# Reading a minibinder interface on an EF-hand protein

The target is an EF-hand domain-containing protein from Euplotidae, possibly a single domain of it: MINPSEFTKEELEGINKTLAELSDPDALKEEVKKIFDSYDADENGYLDRSELKNFLNEISTSLKLKMYIDDTVVDHVFGTIDQDKNHQIELDELEEYVRQFVEKMLPIYSKALEESGE

The starting binder is a helical miniprotein of 94 residues: HEEEEEEAEEAIRLARILLRRILEVFEETGEEDDIILFIVLINTFLNLLEAALELGEISPREYREQRRELREALRDPELRRDFIRALRAFLEAD

A model of the two together, with the target as the first chain:
């Protein structure tokens, strides 16, 4: 839940800056791997559904989006990533998913900030 | 106006701008079932509604009804498409 008094131009600028930093492939891989490793306790290279939920919430926080990711969203994302239905989410699948998200979001926020300032 | 009202009015202005940009991506890609883009859309819309609630432009009941409808849309692609269409019309009316 986002507090209205905290939805500000400064907050949008922070999100845009973070998205721009993560548009660098090496920075993105480093951030995704850091979070992935914190939830892959047995180091088997996979996340299950509950670990994916934790990953999504933490990556949302890292991007400063403050999104609340509920089970419905997790189920949809899990089904999108786990197309072979083995109930295991690999690091490279998550990296690509996050990369595509950042690619979509960066122009959204940068264009919105451009319009808001001018 | 008080400082809090000015912040809420600015939040509405910013949210409207951001919502338009997100809707443009839905139009450009045609991927209306992109759940992550949709959750960003509804979270942005909820920020607008919270500011409207602070200004007294909607009631707490209206806010709760909208939240419920948005949660239902997460589960139903037809409802997501309906919401996107309604939101686009809403933004164009102003």
């Amino acid at each position: 839940m986002i507090n209205p008094s905290e939805f500000t131009k400064e907050e949008l600028e922070g999100i845009n800056k973070t998205l721009a930093e993560l548009s660098d492939p090496d920075a993105l891989k480093e951030e995704v791997k850091k979070i992935f490793d914190s939830y892959d306790a047995d180091e088997n290279g996979y996340l299950d559904r509950s670990e994916l939920k934790n990953f999504l919430n933490e990556i949302s926080t890292s991007l400063k989006l403050k999104m609340y990711i509920d089970d419905t969203v997790v189920d949809h994302v899990f089904g999108t990533i786990d197309q072979d239905k083995n109930h295991q989410i690999e690091l490279d699948e998550l990296e690509e998913y996050v990369r595509q998200f950042v690619e979509k979001m960066l122009p959204i926020y940068s264009k919105a900030l451009e319009e808001s300032g001018e | 106006h008080e400082e809090e009202e000015e912040e809420a009015e600015e939040a509405i202005r910013l949210a409207r701008i951001l919502l338009r940009r997100i809707l443009e991506v839905f139009e450009e890609t045609g991927e209306e079932d992109d759940i992550i883009l949709f959750i960003v859309l509804i979270n942005t819309f909820l920020n607008l509604l919270e500011a409207a609630l602070e200004l007294g432009e909607i009631s707490p009941r209206e806010y709760r009804e909208q939240r419920r409808e948005l949660r239902e849309a997460l589960r139903d692609p037809e409802l997501r498409r309906d919401f996107i269409r309604a939101l686009r019309a809403f933004l164009e009316a102003d």

The site runs from the target's N-terminal segment (Pro4, Phe7), across a largely hydrophobic patch (Met67, Val73, Phe101, Met105), to its last helix (Ile108, Ala112, Glu115). Binder helices 1 and 2 cover most of it, while helix 3 reaches target Thr72.

Nothing here is measured: the structures are computed, and every effect on binding reflects how a prediction model rates the interface. Each trial modifies the best design so far, the incumbent, and is compared with it.

## Trial 1

Ile36Asn, Tyr63Phe and Arg80Asn come first. Ile36 rests on target Val77, Tyr97 and Phe101, Arg80 grazes target His76, and Tyr63 has no lasting contact. The set is predicted to be tolerated, and the incumbent stays. Asn36 loses target Val77 but hydrogen-bonds to Tyr97, perhaps an even trade.

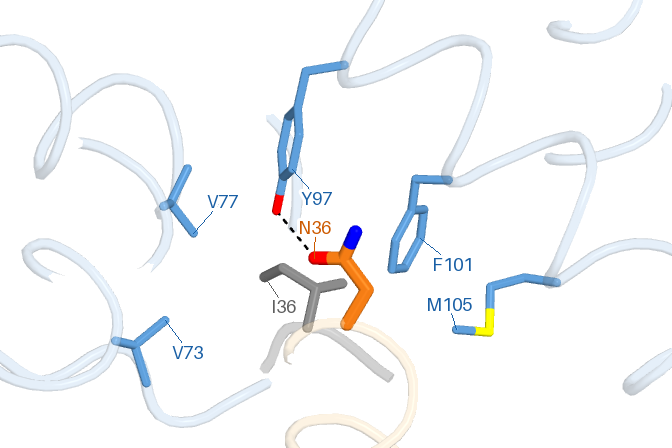
Ile36Asn near target Val77, Tyr97 and Phe101; close-ups show old side chains in gray, new ones in orange and target residues in blue. Each close-up shows one of several predicted models, with close polar atoms joined by dashes; the text goes by what most predictions agree on, which may be fewer bonds.

## Trial 2

Asn47Ile, Arg67Leu and Arg75Lys replace residues that respectively touch target Phe7, brush Met1 and hydrogen-bond to Thr72. Predicted binding is essentially unchanged. Ile47 adds target Ile2, a natural hydrophobic partner, but Lys75 loses the hydrogen bond, so the effects may cancel.

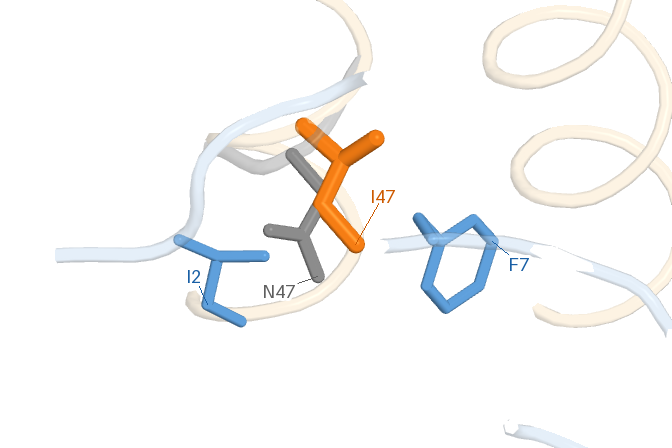
Asn47Ile beside target Ile2 and Phe7.

## Trial 3

Leu14Tyr, Ala15Val and Glu54Asp follow. Leu14 lies against target Phe7, Thr8, Lys9 and Leu12, Ala15 meets Phe7, and Glu54 skims Pro4. Together they are predicted to impair binding severely. Tyr14 keeps those partners and adds target Ser116, so the contacts offer little explanation, though crowding around target Phe7 is possible.

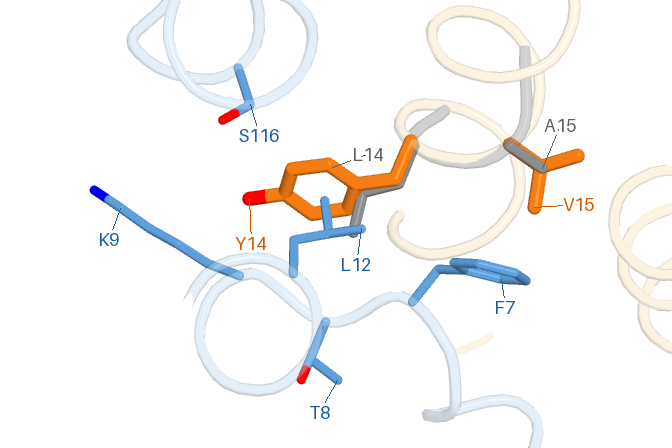
Leu14Tyr and Ala15Val with target Phe7, Thr8, Lys9, Leu12 and Ser116.

## Trial 4

Glu31Met, Asp33Gln and Ile36Lys alter a salt bridge to target Lys104, a faint contact with His76 and the packing around Tyr97. The combination is predicted to be damaging. The bridge disappears and Lys36 places a positive charge near target Lys104, so electrostatics is a plausible cause.

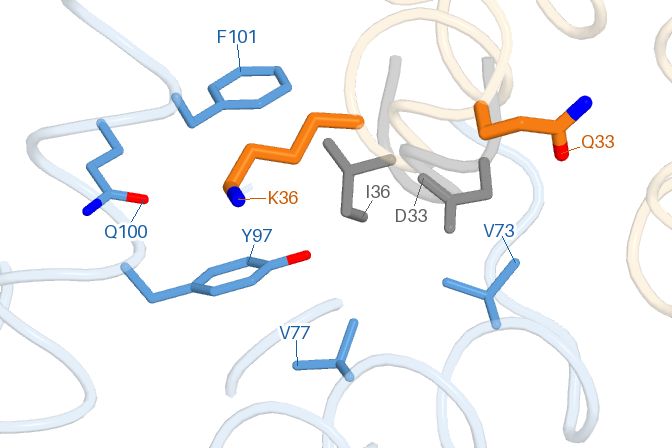
Ile36Lys and Asp33Gln near target Val77, Tyr97 and Phe101.

## Trial 5

Next are Glu31Arg, Val40Lys and Arg80Ile. Glu31 pairs with target Lys104, Val40 nestles among Met67, Phe101 and Met105, and Arg80 grazes His76. These are predicted to impair binding greatly. Arg31 loses the salt bridge, while Lys40 leaves target Met67 and Phe101 and hydrogen-bonds to Tyr109. A charge probably suits this greasy patch poorly.

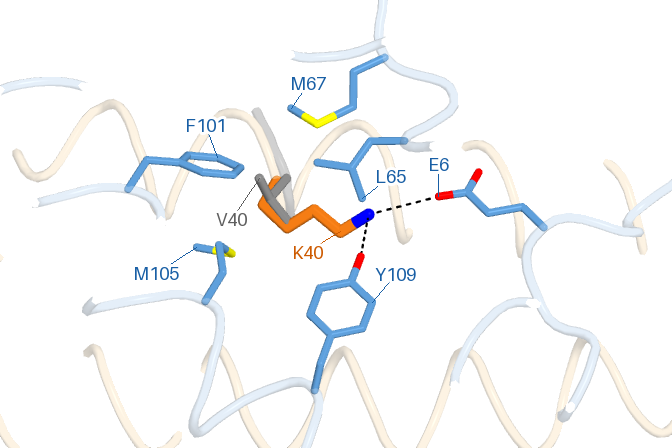
Val40Lys among target Met67, Phe101, Met105 and Tyr109.

## Trial 6

Asp33Glu, Glu50Met and Tyr63Phe are combined. Asp33 skims target His76, Glu50 sits on Pro4, and Tyr63 has no steady partner. The change is predicted to be highly damaging. The binder docks differently, with Met50 on target Tyr68. Since Tyr63Phe was tolerated earlier, suspicion falls on the other substitutions.

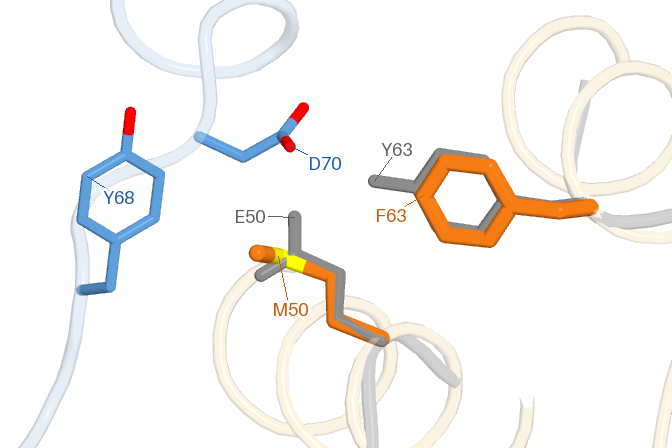
Glu50Met and Tyr63Phe in superimposed designs, with target Tyr68 and Asp70.

## Trial 7

Glu7Gln, Leu14Gln and Val40Tyr change a light contact with target Ser5 and the hydrophobic residues over Phe7 and Phe101. They are predicted to impair binding sharply. In a different pose, Gln14 meets only target Glu6, while Tyr40 reaches Ile108 and hydrogen-bonds to Tyr109. Lost leucine packing or added bulk could be responsible.

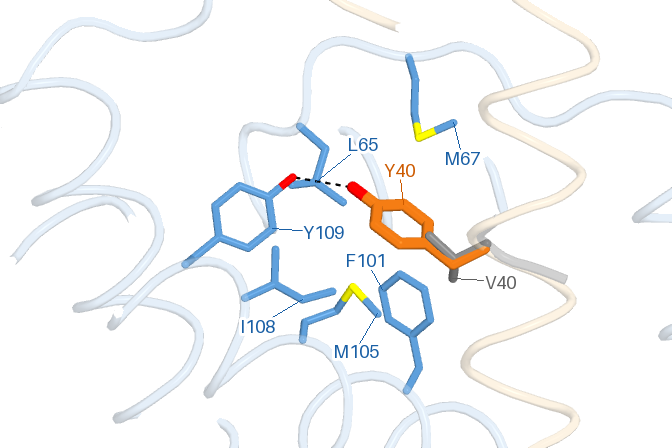
Val40Tyr in superimposed designs, with target Met67, Phe101, Met105, Ile108 and Tyr109.

## Trial 8

Here come Arg21Asn, Asn43Phe and Asn47Leu. Arg21 lies along target Ile108, Lys111 and Ala112 and salt-bridges Glu115; Asn43 brushes Met67 and Tyr68; Asn47 touches Phe7. The trio is predicted to impair binding. Phe43 and Leu47 both gain target Ile2, but Asn21 loses Ala112 and Glu115 despite hydrogen-bonding to the Ile108 backbone. A short polar residue may cover this surface badly.

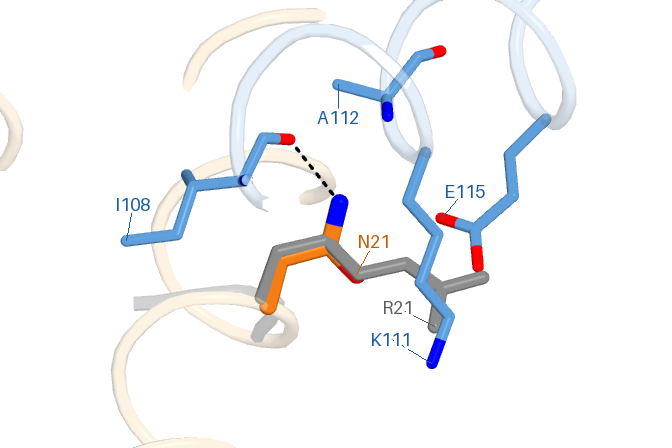
Arg21Asn facing target Ile108, Lys111, Ala112 and Glu115.

## Trial 9

Leu14Asp, Asn43Gln and Leu74Phe affect residues by target Phe7, Met67 and Thr72/Val73, respectively. This set is predicted to be severely damaging. No reliable pose emerges, so new contacts cannot be read. A carboxylate replacing the well-packed Leu14 is a reasonable suspect.

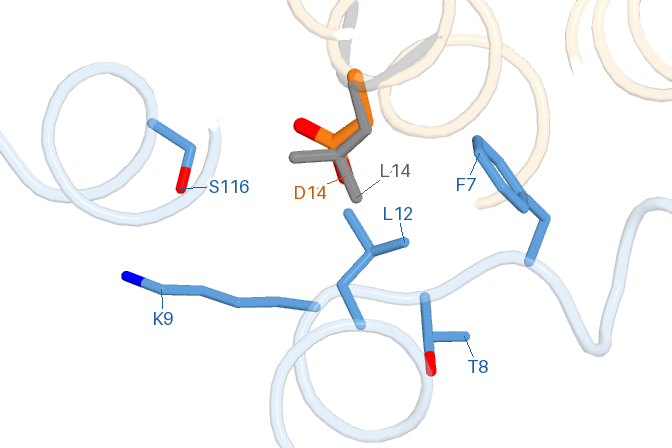
Leu14Asp overlaid on the incumbent, with target Phe7, Thr8, Lys9 and Leu12.

## Trial 10

Ile17His accompanies Asn43Ile and Arg75Thr. Ile17 covers target Ala112, Glu115 and Ser116, Asn43 brushes Met67, and Arg75 hydrogen-bonds to Thr72. They are predicted to impair binding substantially. The pose shifts: His17 hydrogen-bonds to target Glu115 but loses Ser116, Ile43 meets Leu65 and Phe101, and Thr75 merely touches Thr72. The ring may fit less snugly than isoleucine.

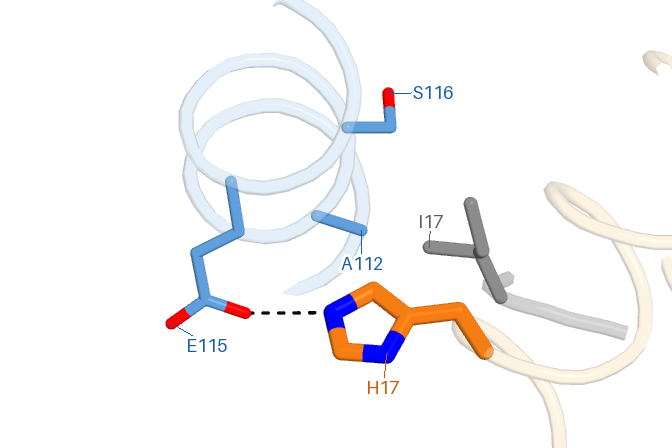
Ile17His against target Ala112, Glu115 and Ser116.

## Trial 11

Ile22Met and Val25Arg alter residues on target Ile108, and Ile35Leu one on His76. All this is predicted to be tolerated, without displacing the incumbent. Each keeps its partner and Arg25 also reaches target Lys104, suggesting that these positions have room for variation.

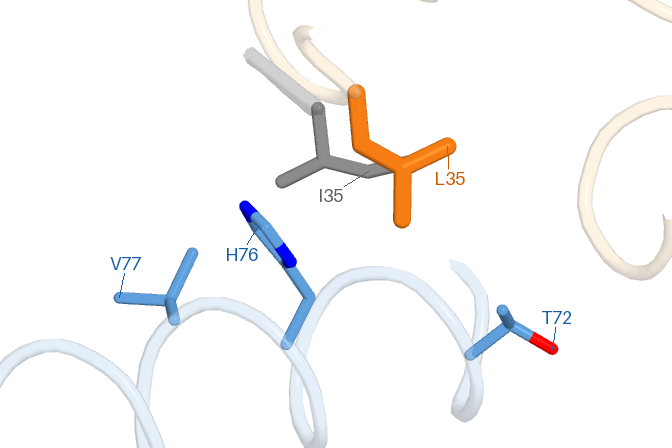
Ile35Leu near target Thr72, His76 and Val77.

## Trial 12

Arg21Val, Ile36Glu and Asn47Ile revisit the residues facing target Ile108 and Glu115, Tyr97 and Phe101, and Phe7, respectively. The combination is predicted to improve binding and becomes the incumbent.

Val21 gives up the salt bridge but, unlike asparagine, keeps target Ile108, Lys111 and Ala112, suggesting that nonpolar coverage matters more. Glu36 hydrogen-bonds to target Tyr97, and its charge should suit nearby Lys104. Ile47 spans target Ile2 and Phe7. The credit cannot be divided.

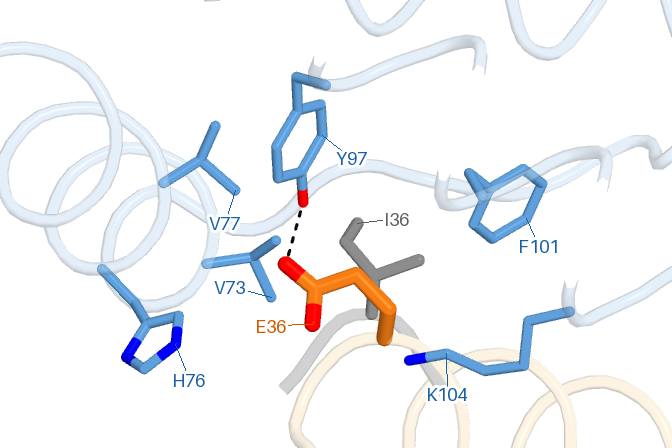
Ile36Glu with target His76, Tyr97, Phe101 and Lys104.

## Trial 13

Glu7Arg, Leu37Lys and Glu50Ala replace residues that touch target Ser5, skim Met105 and Ile108, and rest on Met1 and Pro4. Their effect is predicted to be neutral, so none is kept. Arg7 retains target Ser5, Lys37 lies along Lys104, Met105 and Ile108, and Ala50 meets Ile2 and Pro4, apparently needing no long side chain.

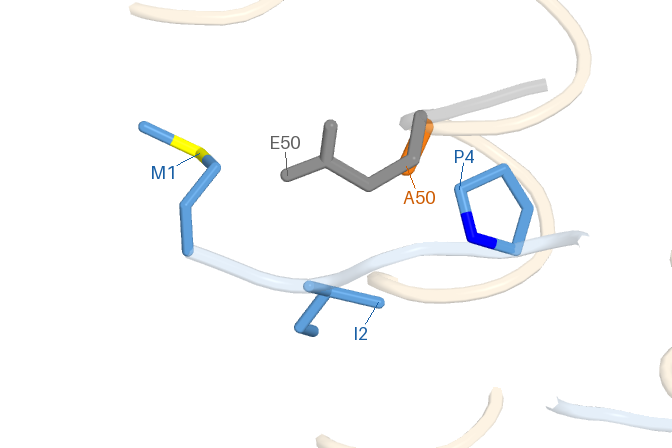
Glu50Ala beside target Met1, Ile2 and Pro4.

## Trial 14

Ile17Tyr, Glu50Tyr and Arg75Gln change residues lying on target Ala112, Pro4 and Thr72, respectively. They are predicted to be very damaging. The binder shifts, Tyr17 hydrogen-bonds to target Glu115 but loses Ser116, Tyr50 finds no steady partner, and Gln75 leaves Thr72. The rings may be too large for these close approaches.

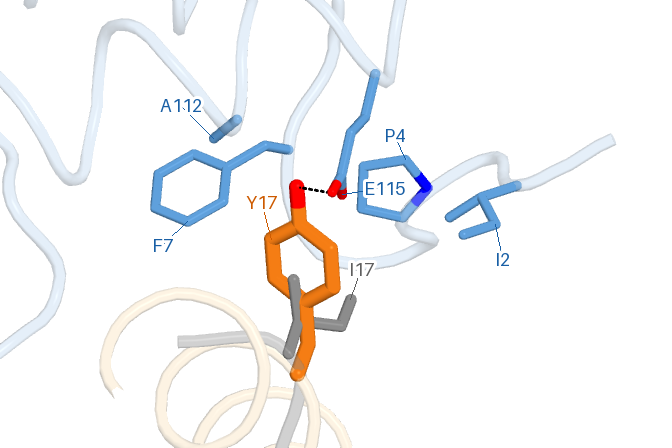
Ile17Tyr in superimposed designs, with target Ala112 and Glu115.

## Trial 15

Ile35Phe, Glu50Ala and Ala51Gly are tried together. Ile35 touches target His76, Glu50 covers Met1 and Pro4, and Ala51 meets Pro4. The set is predicted to be advantageous and gives a new incumbent.

Phe35 reaches target Val73 as well as His76, Ala50 settles on Ile2 and Pro4, and Gly51 only grazes Pro4. The ring may fill spare space while the small residues accommodate the target's N-terminus, though no substitution is isolated.

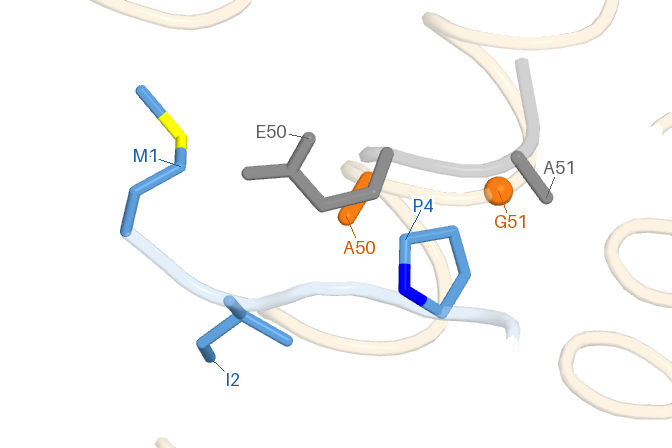
Glu50Ala and Ala51Gly beside target Met1, Ile2 and Pro4.

## Trial 16

Phe35Ser, Leu74Thr and Arg75Asp replace the ring on target Val73 and His76, plus a packing contact and a hydrogen bond to Thr72. This is predicted to impair binding. Ser35 hydrogen-bonds to target His76 but loses Val73, Thr74 keeps Thr72, and Asp75 hardly reaches it. Reduced hydrophobic coverage probably contributes.

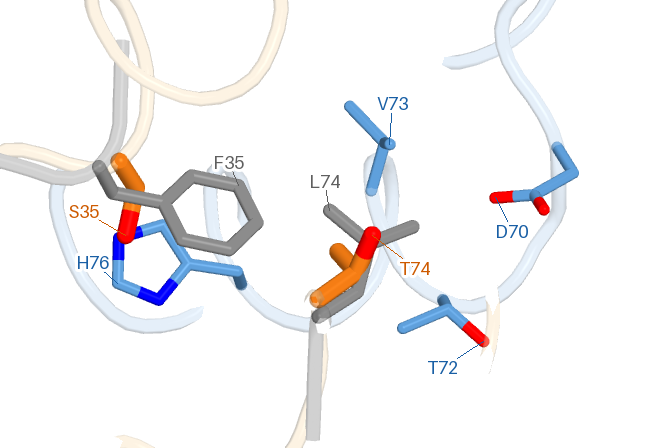
Phe35Ser and Leu74Thr near target Thr72, Val73 and His76.

## Trial 17

Val25Ala and Ile39Ala trim residues on target Ile108 and Val73, while Phe38Ser changes one without steady contact. The trimming is predicted to be tolerated, and the incumbent stands. Ala25 keeps target Ile108, whereas Ala39 loses Val73. New bonds from binder Glu36 to target His76 and Lys104 may compensate.

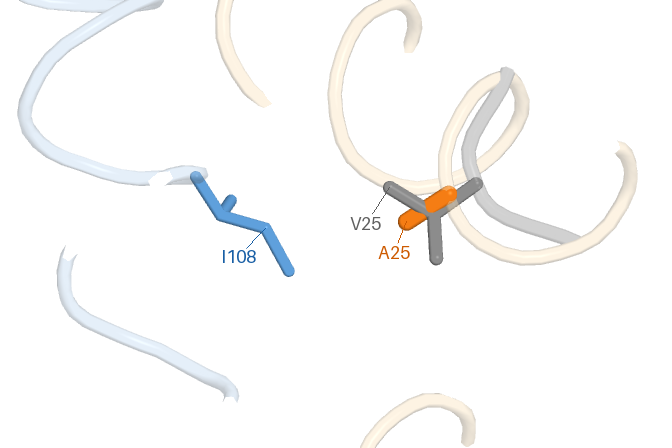
Val25Ala against target Ile108.

## Trial 18

Glu6Ala, Pro60Arg and Leu79Arg all replace residues with no lasting target contact. Predicted binding stays about level. Only Arg60 brushes the target, at Met1, consistent with these positions lying outside the interface.

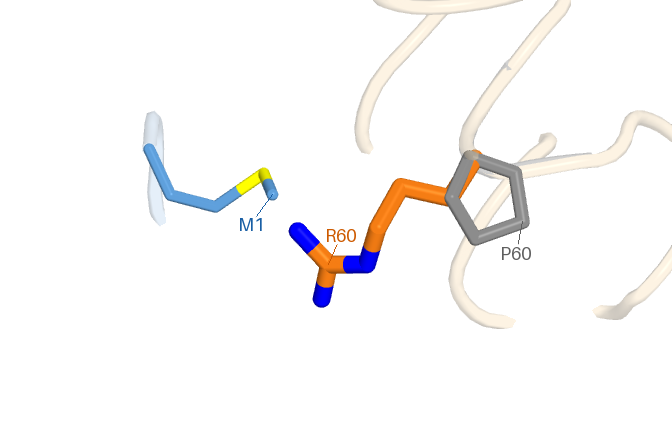
Pro60Arg near target Met1.

## What this target wants

The best design comes from trial 15 and carries Arg21Val, Ile35Phe, Ile36Glu, Asn47Ile, Glu50Ala and Ala51Gly. It is predicted to bind better than the start, with a confidently modelled interface: HEEEEEEAEEAIRLARILLRVILEVFEETGEEDDFELFIVLINTFLILLAGALELGEISPREYREQRRELREALRDPELRRDFIRALRAFLEAD

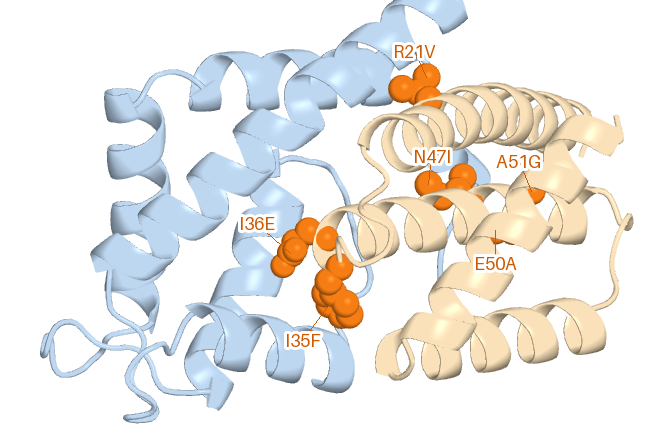
The final complex, with the target pale blue, the binder pale orange and substituted side chains as orange spheres.

Because substitutions came in groups, these preferences are inferences. On binder helix 1, the predictions favor aliphatic residues: Leu14 on target Phe7, and Ile17 and Val21 along target Ile108 to Ser116. On helix 2, they favor Phe35 over target Val73 and His76, an acidic hydrogen-bond acceptor at 36 for target Tyr97, and compact Val40 on target Phe101 and Met105. Near the target's N-terminus, they favor hydrophobic Ile47 and small residues at 50 and 51. Binder Leu74 and Arg75 are worth keeping against target Thr72.

The predictions disfavor polar or aromatic replacements at binder 14 and 17, lysine or tyrosine at 40, bulky hydrophobic residues at 50, and lysine at 36 near target Lys104. A new hydrogen bond seldom seems to repay disturbed hydrophobic packing.